# Side-chain swaps in a minibinder against an ABM domain-containing protein

A tyrosine, with its broad ring and polar tip, sits at the end of a β-strand in the target, a bacterial ABM domain-containing protein. A 63-residue minibinder lies along that strand and reaches across its neighbours. All structures and binding outcomes here are computed, not measured.

Target sequence: MMAVIFEVTLKSEGKEAYFDIATELKNLLVKQAGFISIERFVNVSDPDRYVSLSFWDNKESVLGWRDQFEHKRAQALGKAELFVDFRLRVANVIRDYGMSNMKASNEV

Starting binder sequence: SNRIIEIVVWLFDKDGKRFIYVAQFIQDPEGNVHVNFFVAEYDKGATPEQIAAKVKEQLDLFN

Predicted structure:
């Protein structure tokens, strides 16, 4: 399972345009082969900082999306006035467990 | 041998709830990037010391 993690800090004036683009991308994303899920979070201390966390079946699915994402990313980067900063990470998931399980022990 | 390249802790607000995300990023000898995730909801009343202790506990368990 692959994780694709996008961190962004938005300019105040870029927030609405960013969410419009994000909604459009999500409509394409749910149709992609190998897409599992996406969730967006806002930073506790900074309402302009967001993380999008998405999961994918495999590396091939991420690469297929990357080709389509490249066009939309180029469009978003051409509107660089929307962002203060951003960072993208792609990683293979070794462990993924949470509070509802409360167990990070050998007992599971 | 594998190499830890980054440890990230995010504190998030979603739907009025607060979450700690701990992500340890590891690079293998072939250059592939791997991640260990831990996520937990935490109380708005938690002190910085309580939050830090939970993060440290989880980082110790990733080893």
């Amino acid at each position: 399972m692959m994780a694709v993690i996008f961190e962004v800090t938005l300019k105040s004036e870029g927030k609405e345009a960013y969410f419009d683009i994000a909604t459009e991308l999500k409509n394409l994303l749910v149709k992609q082969a190998g897409f599992i899920s996406i969730e967006r979070f806002v930073n506790v201390s900074d309402p302009d900082r967001y993380v999008s966390l998405s999961f994918w079946d495999n590396k091939e699915s991420v690469l297929g999306w990357r080709d389509q994402f490249e066009h939309k990313r180029a469009q978003a980067l051409g509107k660089a006035e929307l962002f203060v900063d951003f960072r993208l990470r792609v990683a293979n998931v070794i462990r993924d467990y949470g509070m509802s399980n409360m167990k990070a022990s050998n007992e599971v | 041998s594998n190499r830890i390249i980054e440890i990230v802790v995010w504190l998030f607000d979603k739907d009025g709830k607060r979450f700690i995300y701990v992500a340890q990023f590891i690079q293998d000898p072939e250059g592939n990037v791997h991640v260990n995730f831990f996520v937990a909801e935490y109380d708005k009343g938690a002190t910085p010391e309580q939050i830090a202790a939970k993060v440290k506990e989880q980082l110790d368990l990733f080893n």

Each mutant is made from the best design so far, initially the starting binder, and compared with it. Only improvements carry forward.

## 1. V35N

Binder Val35, in strand 3, touches target Ala91 and Val93 and pairs backbones with Asn92 and Ile94. Is the binder improved by V35N?

It appears not; predicted binding worsens. No reliable bound arrangement emerges, possibly because a polar amide suits this hydrophobic patch poorly.

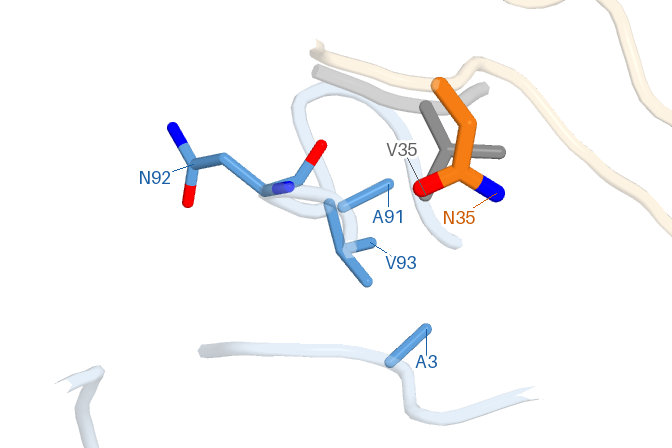
V35N, old side chain gray and new orange, with target Ala91, Asn92 and Val93 in blue. Here and below, any dashes link polar atoms that lie close in one sampled model; only those that persist from model to model count as bonds in the text.

## 2. F25S

Binder Phe25, in strand 2, rests against target Ile5, Arg89 and Ala91. Should F25S bind worse than the best design so far?

Yes, it is predicted to. Its placement on the target is uncertain; small, polar serine probably cannot cover the surface the ring buries.

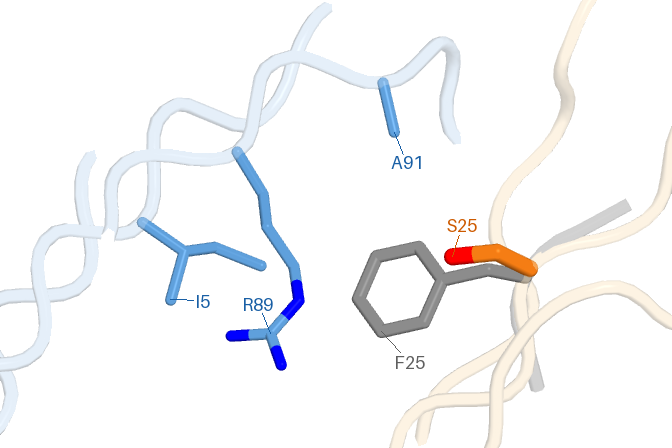
F25S laid onto the earlier design's pose, with target Ile5, Arg89 and Ala91.

## 3. F37V

Binder Phe37, in strand 3, contacts target Ala3, Ile5, Leu53, Phe55, Val93 and Asp96, and pairs backbones with Arg95. How does F37V affect the favourability of binding?

Computed favourability goes down. The complex cannot be modelled convincingly, but valine is plausibly too short for this largely hydrophobic pocket.

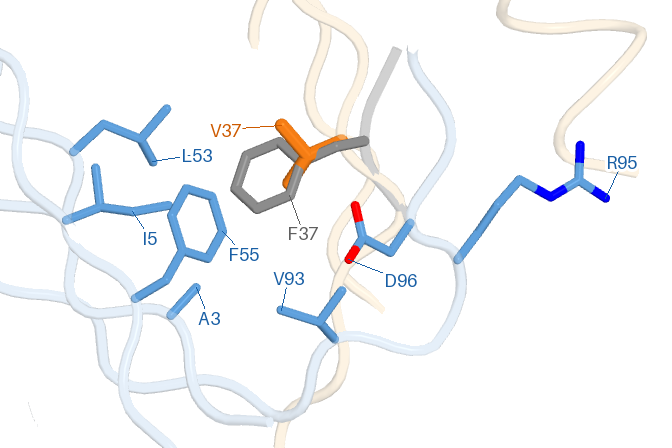
F37V with target Ala3, Ile5, Leu53, Phe55 and Val93.

## 4. H34N

Binder His34, in strand 3, touches target Asn92 and Ile94, hydrogen-bonding to the former. Does H34N improve the binder?

Apparently not; predicted binding is about the same. Asparagine keeps the hydrogen bond and the Ile94 contact, which may suffice, although binder Asn36 stops touching Ile94.

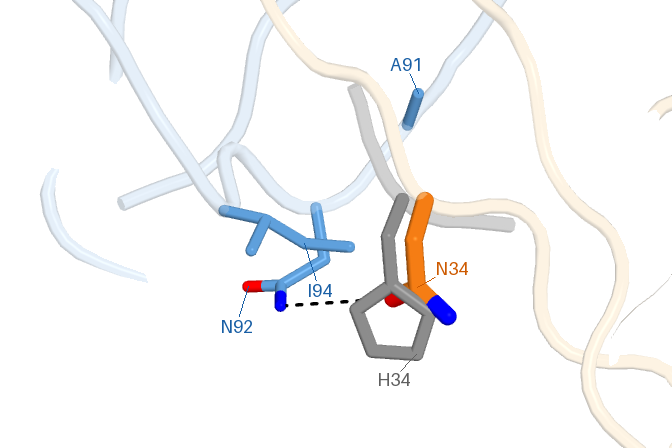
H34N with target Ala91, Asn92 and Ile94.

## 5. V39T

Binder Val39, in strand 3, forms backbone hydrogen bonds with target Tyr97 and Met99. Should V39T bind worse?

No, similar binding is expected. Both bonds persist, presumably because they ask little of the side chain.

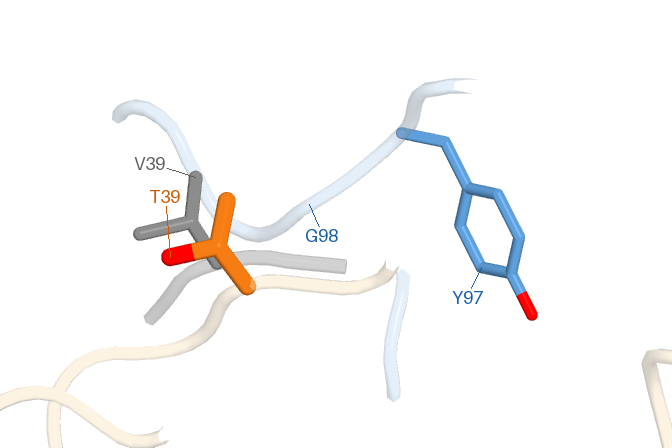
V39T with target Tyr97 and Gly98.

## 6. L11G

Binder Leu11, in strand 1, meets target Val44 through packing and a backbone hydrogen bond. How does L11G affect binding?

Binding is predicted to become less favourable, with no dependable structure for the complex. Glycine removes the side chain and may also loosen the strand.

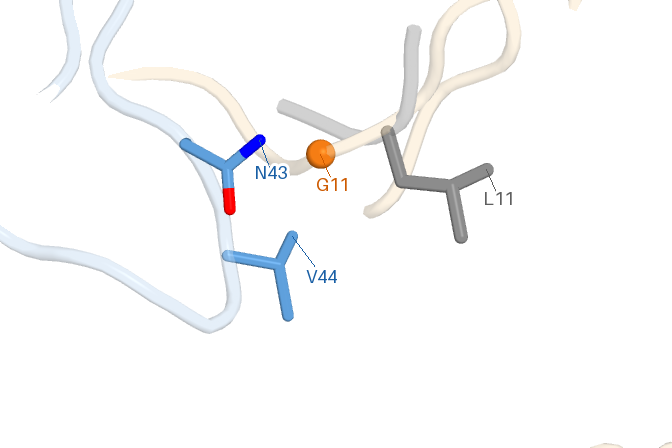
L11G laid onto the earlier design's pose, with target Asn43 and Val44.

## 7. K54F

Binder Lys54, in the helix, makes no lasting target contact. Is K54F an improvement?

It appears not; modelled binding hardly changes. The ring reaches target Met99, perhaps offset by lost contacts from binder Asn36 and Gln58 to target Ile94 and Tyr97, respectively.

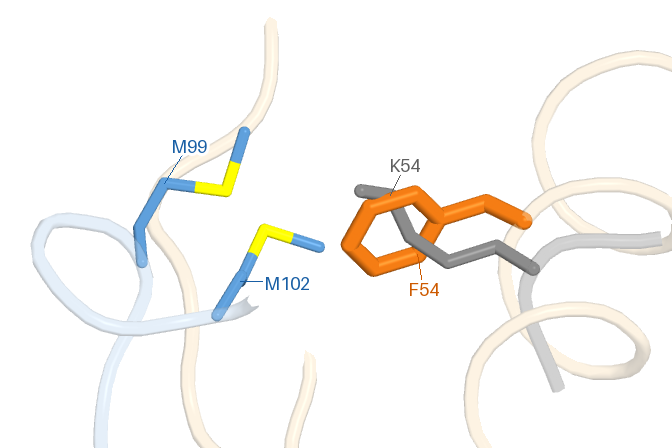
K54F with target Met99 and Met102.

## 8. F12L

Binder Phe12, in strand 1, lies against target Phe41 and Val51. Should F12L weaken binding?

No, predicted binding is far better, and the swap carries forward. Leucine keeps both partners, while binder Asp13 now touches target Val42 and binder Phe19 reaches target Phe41. Some contacts with target Glu39 and Tyr97 disappear. The smaller hydrophobic side chain may let this region seat more snugly.

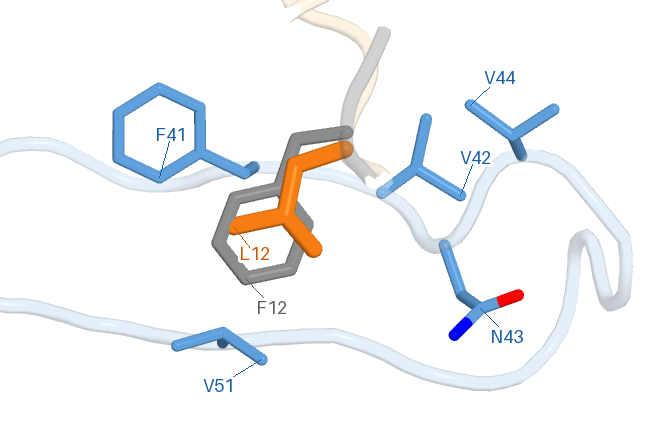
F12L with target Phe41, Val42 and Val51.

## 9. V39K

Binder Val39 now pairs backbones with target Tyr97 alone. What does V39K do to the favourability of binding?

It is essentially unaffected in the prediction, although the backbone bond to target Met99 returns. As with threonine, side-chain identity seems secondary here.

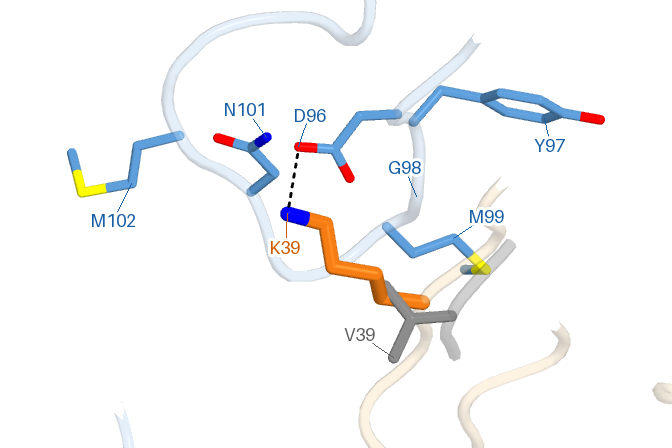
V39K with target Asp96, Tyr97, Gly98 and Met99.

## 10. V35L and L61F

Binder Val35 sits on target Ala91 and Val93, while Leu61, in the binder's helix, grazes target Arg95. Do V35L and L61F together improve the binder?

It appears not; computed binding worsens. Binder Phe61 reaches target Tyr97, but Leu35 loses target Ala91, and binder Phe37 loses target Ala3 and Val93. Leucine may crowd the pocket, though neither swap is tested alone.

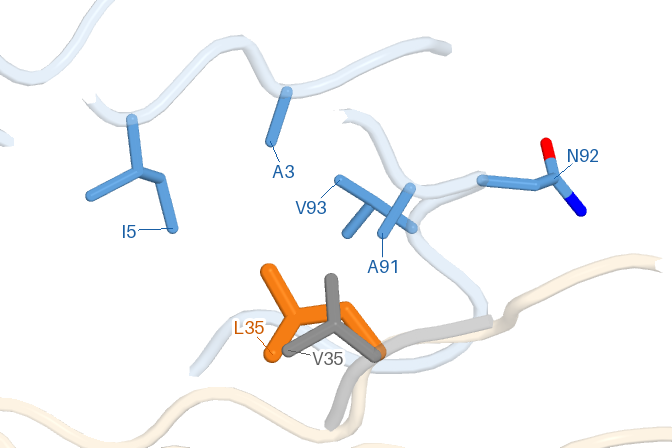
V35L with target Ala3, Ile5, Ala91 and Val93.

## 11. A40Y

Binder Ala40, in strand 3, only brushes target Met102. Should A40Y bind worse?

No, it is expected to bind about equally. Tyrosine makes the same glancing contact, suggesting its ring finds little to grip.

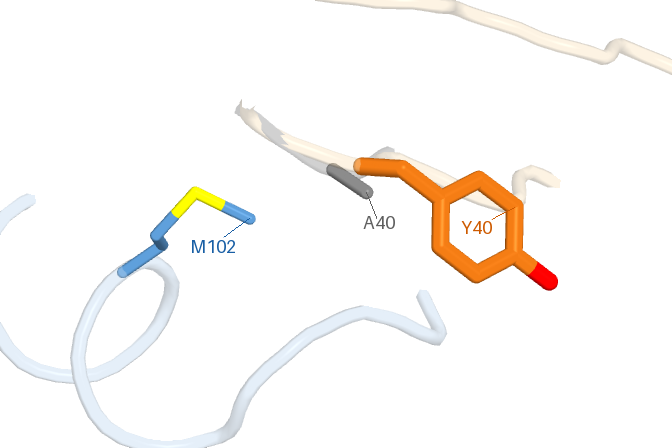
A40Y with target Met102.

## 12. D13K and F37L

Binder Asp13, in strand 1, touches and pairs backbones with target Val42; binder Phe37 fills the hydrophobic pocket. How do D13K and F37L together affect binding?

Predicted favourability goes up, and both swaps are kept. Binder Lys13 adds contact with target Val44. Binder Leu37 retains its backbone bonds but packs only against target Phe55, while binder Phe38 and Gln58 gain contacts with target Met99 and Tyr97, respectively. Lysine's longer chain or leucine's easier fit might help; their effects cannot be separated.

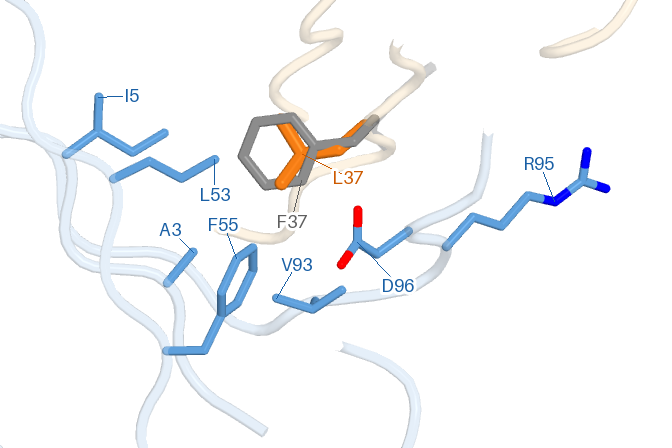
F37L with target Ala3, Ile5, Leu53, Phe55 and Val93.

## 13. F38A

Binder Phe38, in strand 3, covers target Tyr97, Gly98 and Met99. Is the binder improved by F38A?

It appears so; predicted binding strengthens, and the swap stays. Alanine scarcely reaches target Tyr97, which now meets binder Leu61 instead of Gln58. Removing the ring may let the helix settle differently, but the contacts, mostly losses, do not explain the gain.

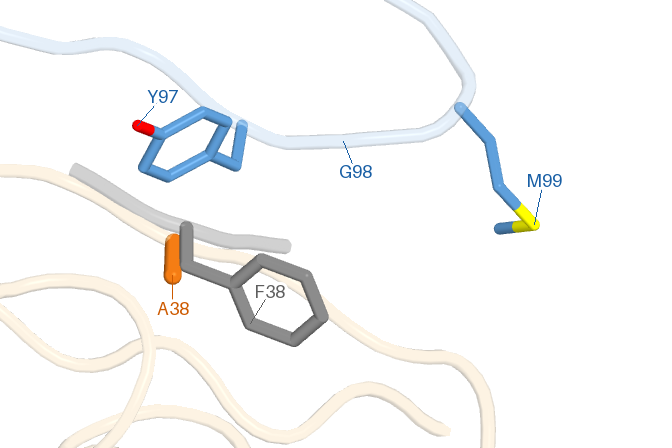
F38A with target Tyr97, Gly98 and Met99.

## 14. W10I

Binder Trp10, in strand 1, touches target Ile5, Glu7 and Val51 and hydrogen-bonds to Glu7. Should W10I bind worse than the best design so far?

Yes, weaker binding is predicted. Isoleucine merely skims target Asn43 and Val51. New contacts elsewhere apparently cannot replace the indole's broad surface and hydrogen-bond donor.

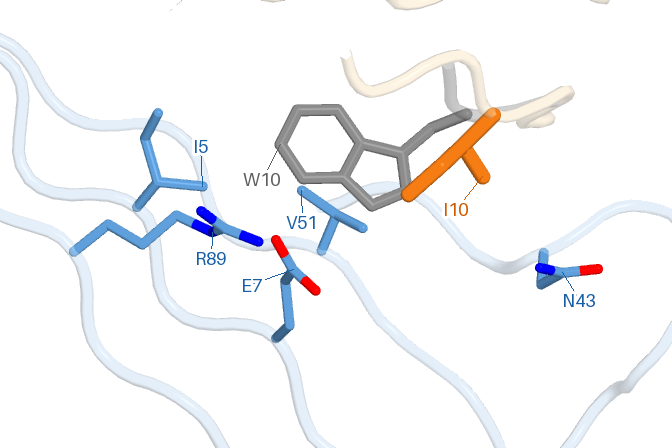
W10I with target Ile5, Glu7, Asn43 and Val51.

## 15. H34Y

Binder His34 still hydrogen-bonds to target Asn92 and touches it and Ile94. How does H34Y affect the favourability of binding?

Computed favourability stays about level. Tyrosine keeps the packing without the hydrogen bond, which may be dispensable or offset by a new bond from binder Val33 to target Asn92.

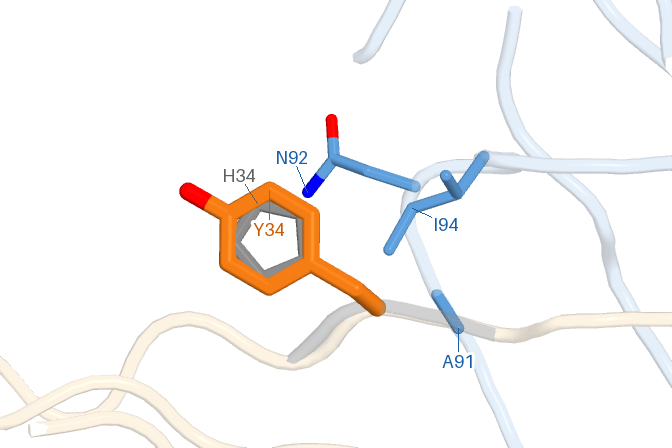
H34Y with target Ala91, Asn92 and Ile94.

## 16. L61M

Binder Leu61 now leans on target Tyr97. Does L61M improve matters?

Apparently not; predicted binding is much the same. Methionine, similarly hydrophobic, seems to serve equally against the ring. Binder Asn36 gains a hydrogen bond to target Arg95 without evident benefit.

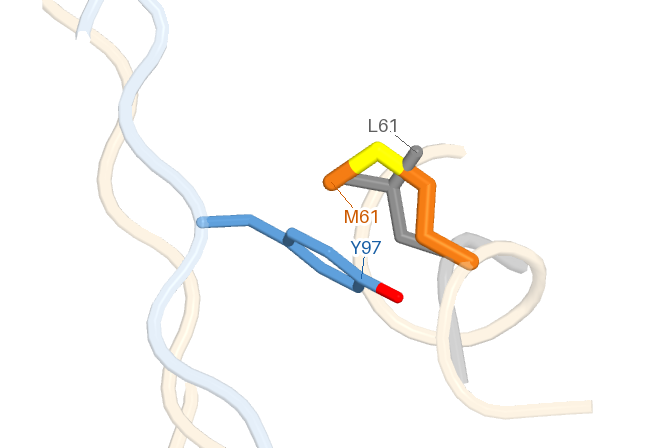
L61M with target Tyr97.

## 17. L37W

Binder Leu37 touches target Phe55 and pairs backbones with Arg95 and Tyr97. Should L37W weaken binding?

Yes, modelled binding is worse, even though tryptophan keeps those contacts and adds target Ile5, Leu53 and Asp96. The contacts alone do not explain this; the bulky ring may strain the fit.

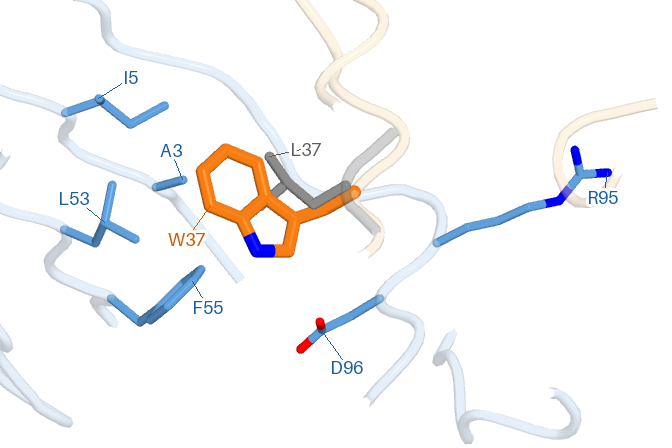
L37W with target Ile5, Leu53, Phe55 and Asp96.

## 18. Q24V

Binder Gln24, in strand 2, has no persistent target partner. How does Q24V affect binding?

Predicted favourability is essentially unchanged. Valine finds no partner either, so the position probably lies outside the interface.

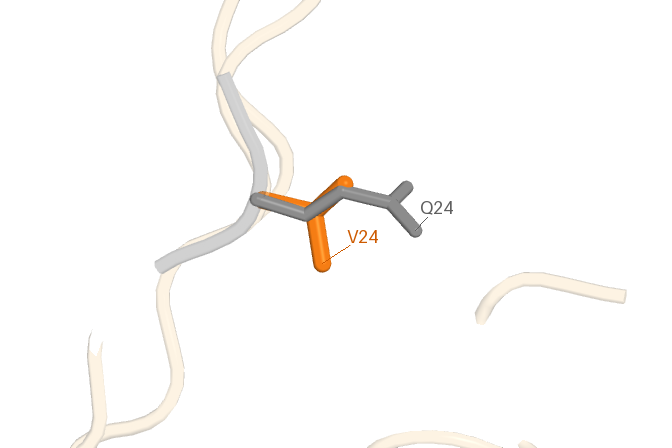
Q24V, with no target residue near enough to draw.

## What this target wants from a binder

The best design overall is mutant 13, carrying F12L, D13K, F37L and F38A. It has a confidently modelled interface and is predicted to bind far better than the start.

Final binder sequence: SNRIIEIVVWLLKKDGKRFIYVAQFIQDPEGNVHVNLAVAEYDKGATPEQIAAKVKEQLDLFN

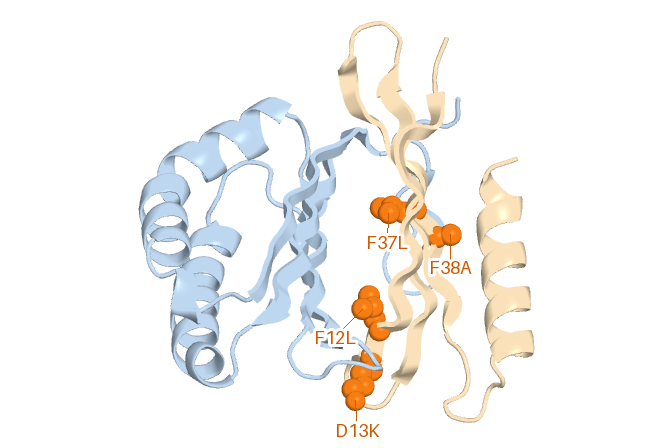
The final complex, target pale blue and binder pale orange, with side chains differing from the start as orange spheres.

The predictions favour backbone pairing on two fronts: binder strand 1 with target Val42 and Val44, and strand 3 with the target stretch from Asn92 to Tyr97. Hydrophobic side chains pack between them. Binder Glu6 forms salt bridges with target Arg87 and Arg89, as does binder Lys14 with target Glu39, though their value is untested.

On the binder, the predictions favour tryptophan at 10, leucine at 11, phenylalanine at 25 and valine at 35. More bulk is not always preferred: leucine beats phenylalanine at 12 by a wide margin, and alanine beats it at 38. Position 37 appears to want an intermediate hydrophobic size, with leucine favoured in combination with Lys13. Positions 24, 34, 39, 40, 54 and 61 tolerate the single swaps tried.

The predictions argue against shrinking position 10, glycine at 11, small polar residues at 25 or 35, valine or tryptophan at 37, and combining V35L with L61F.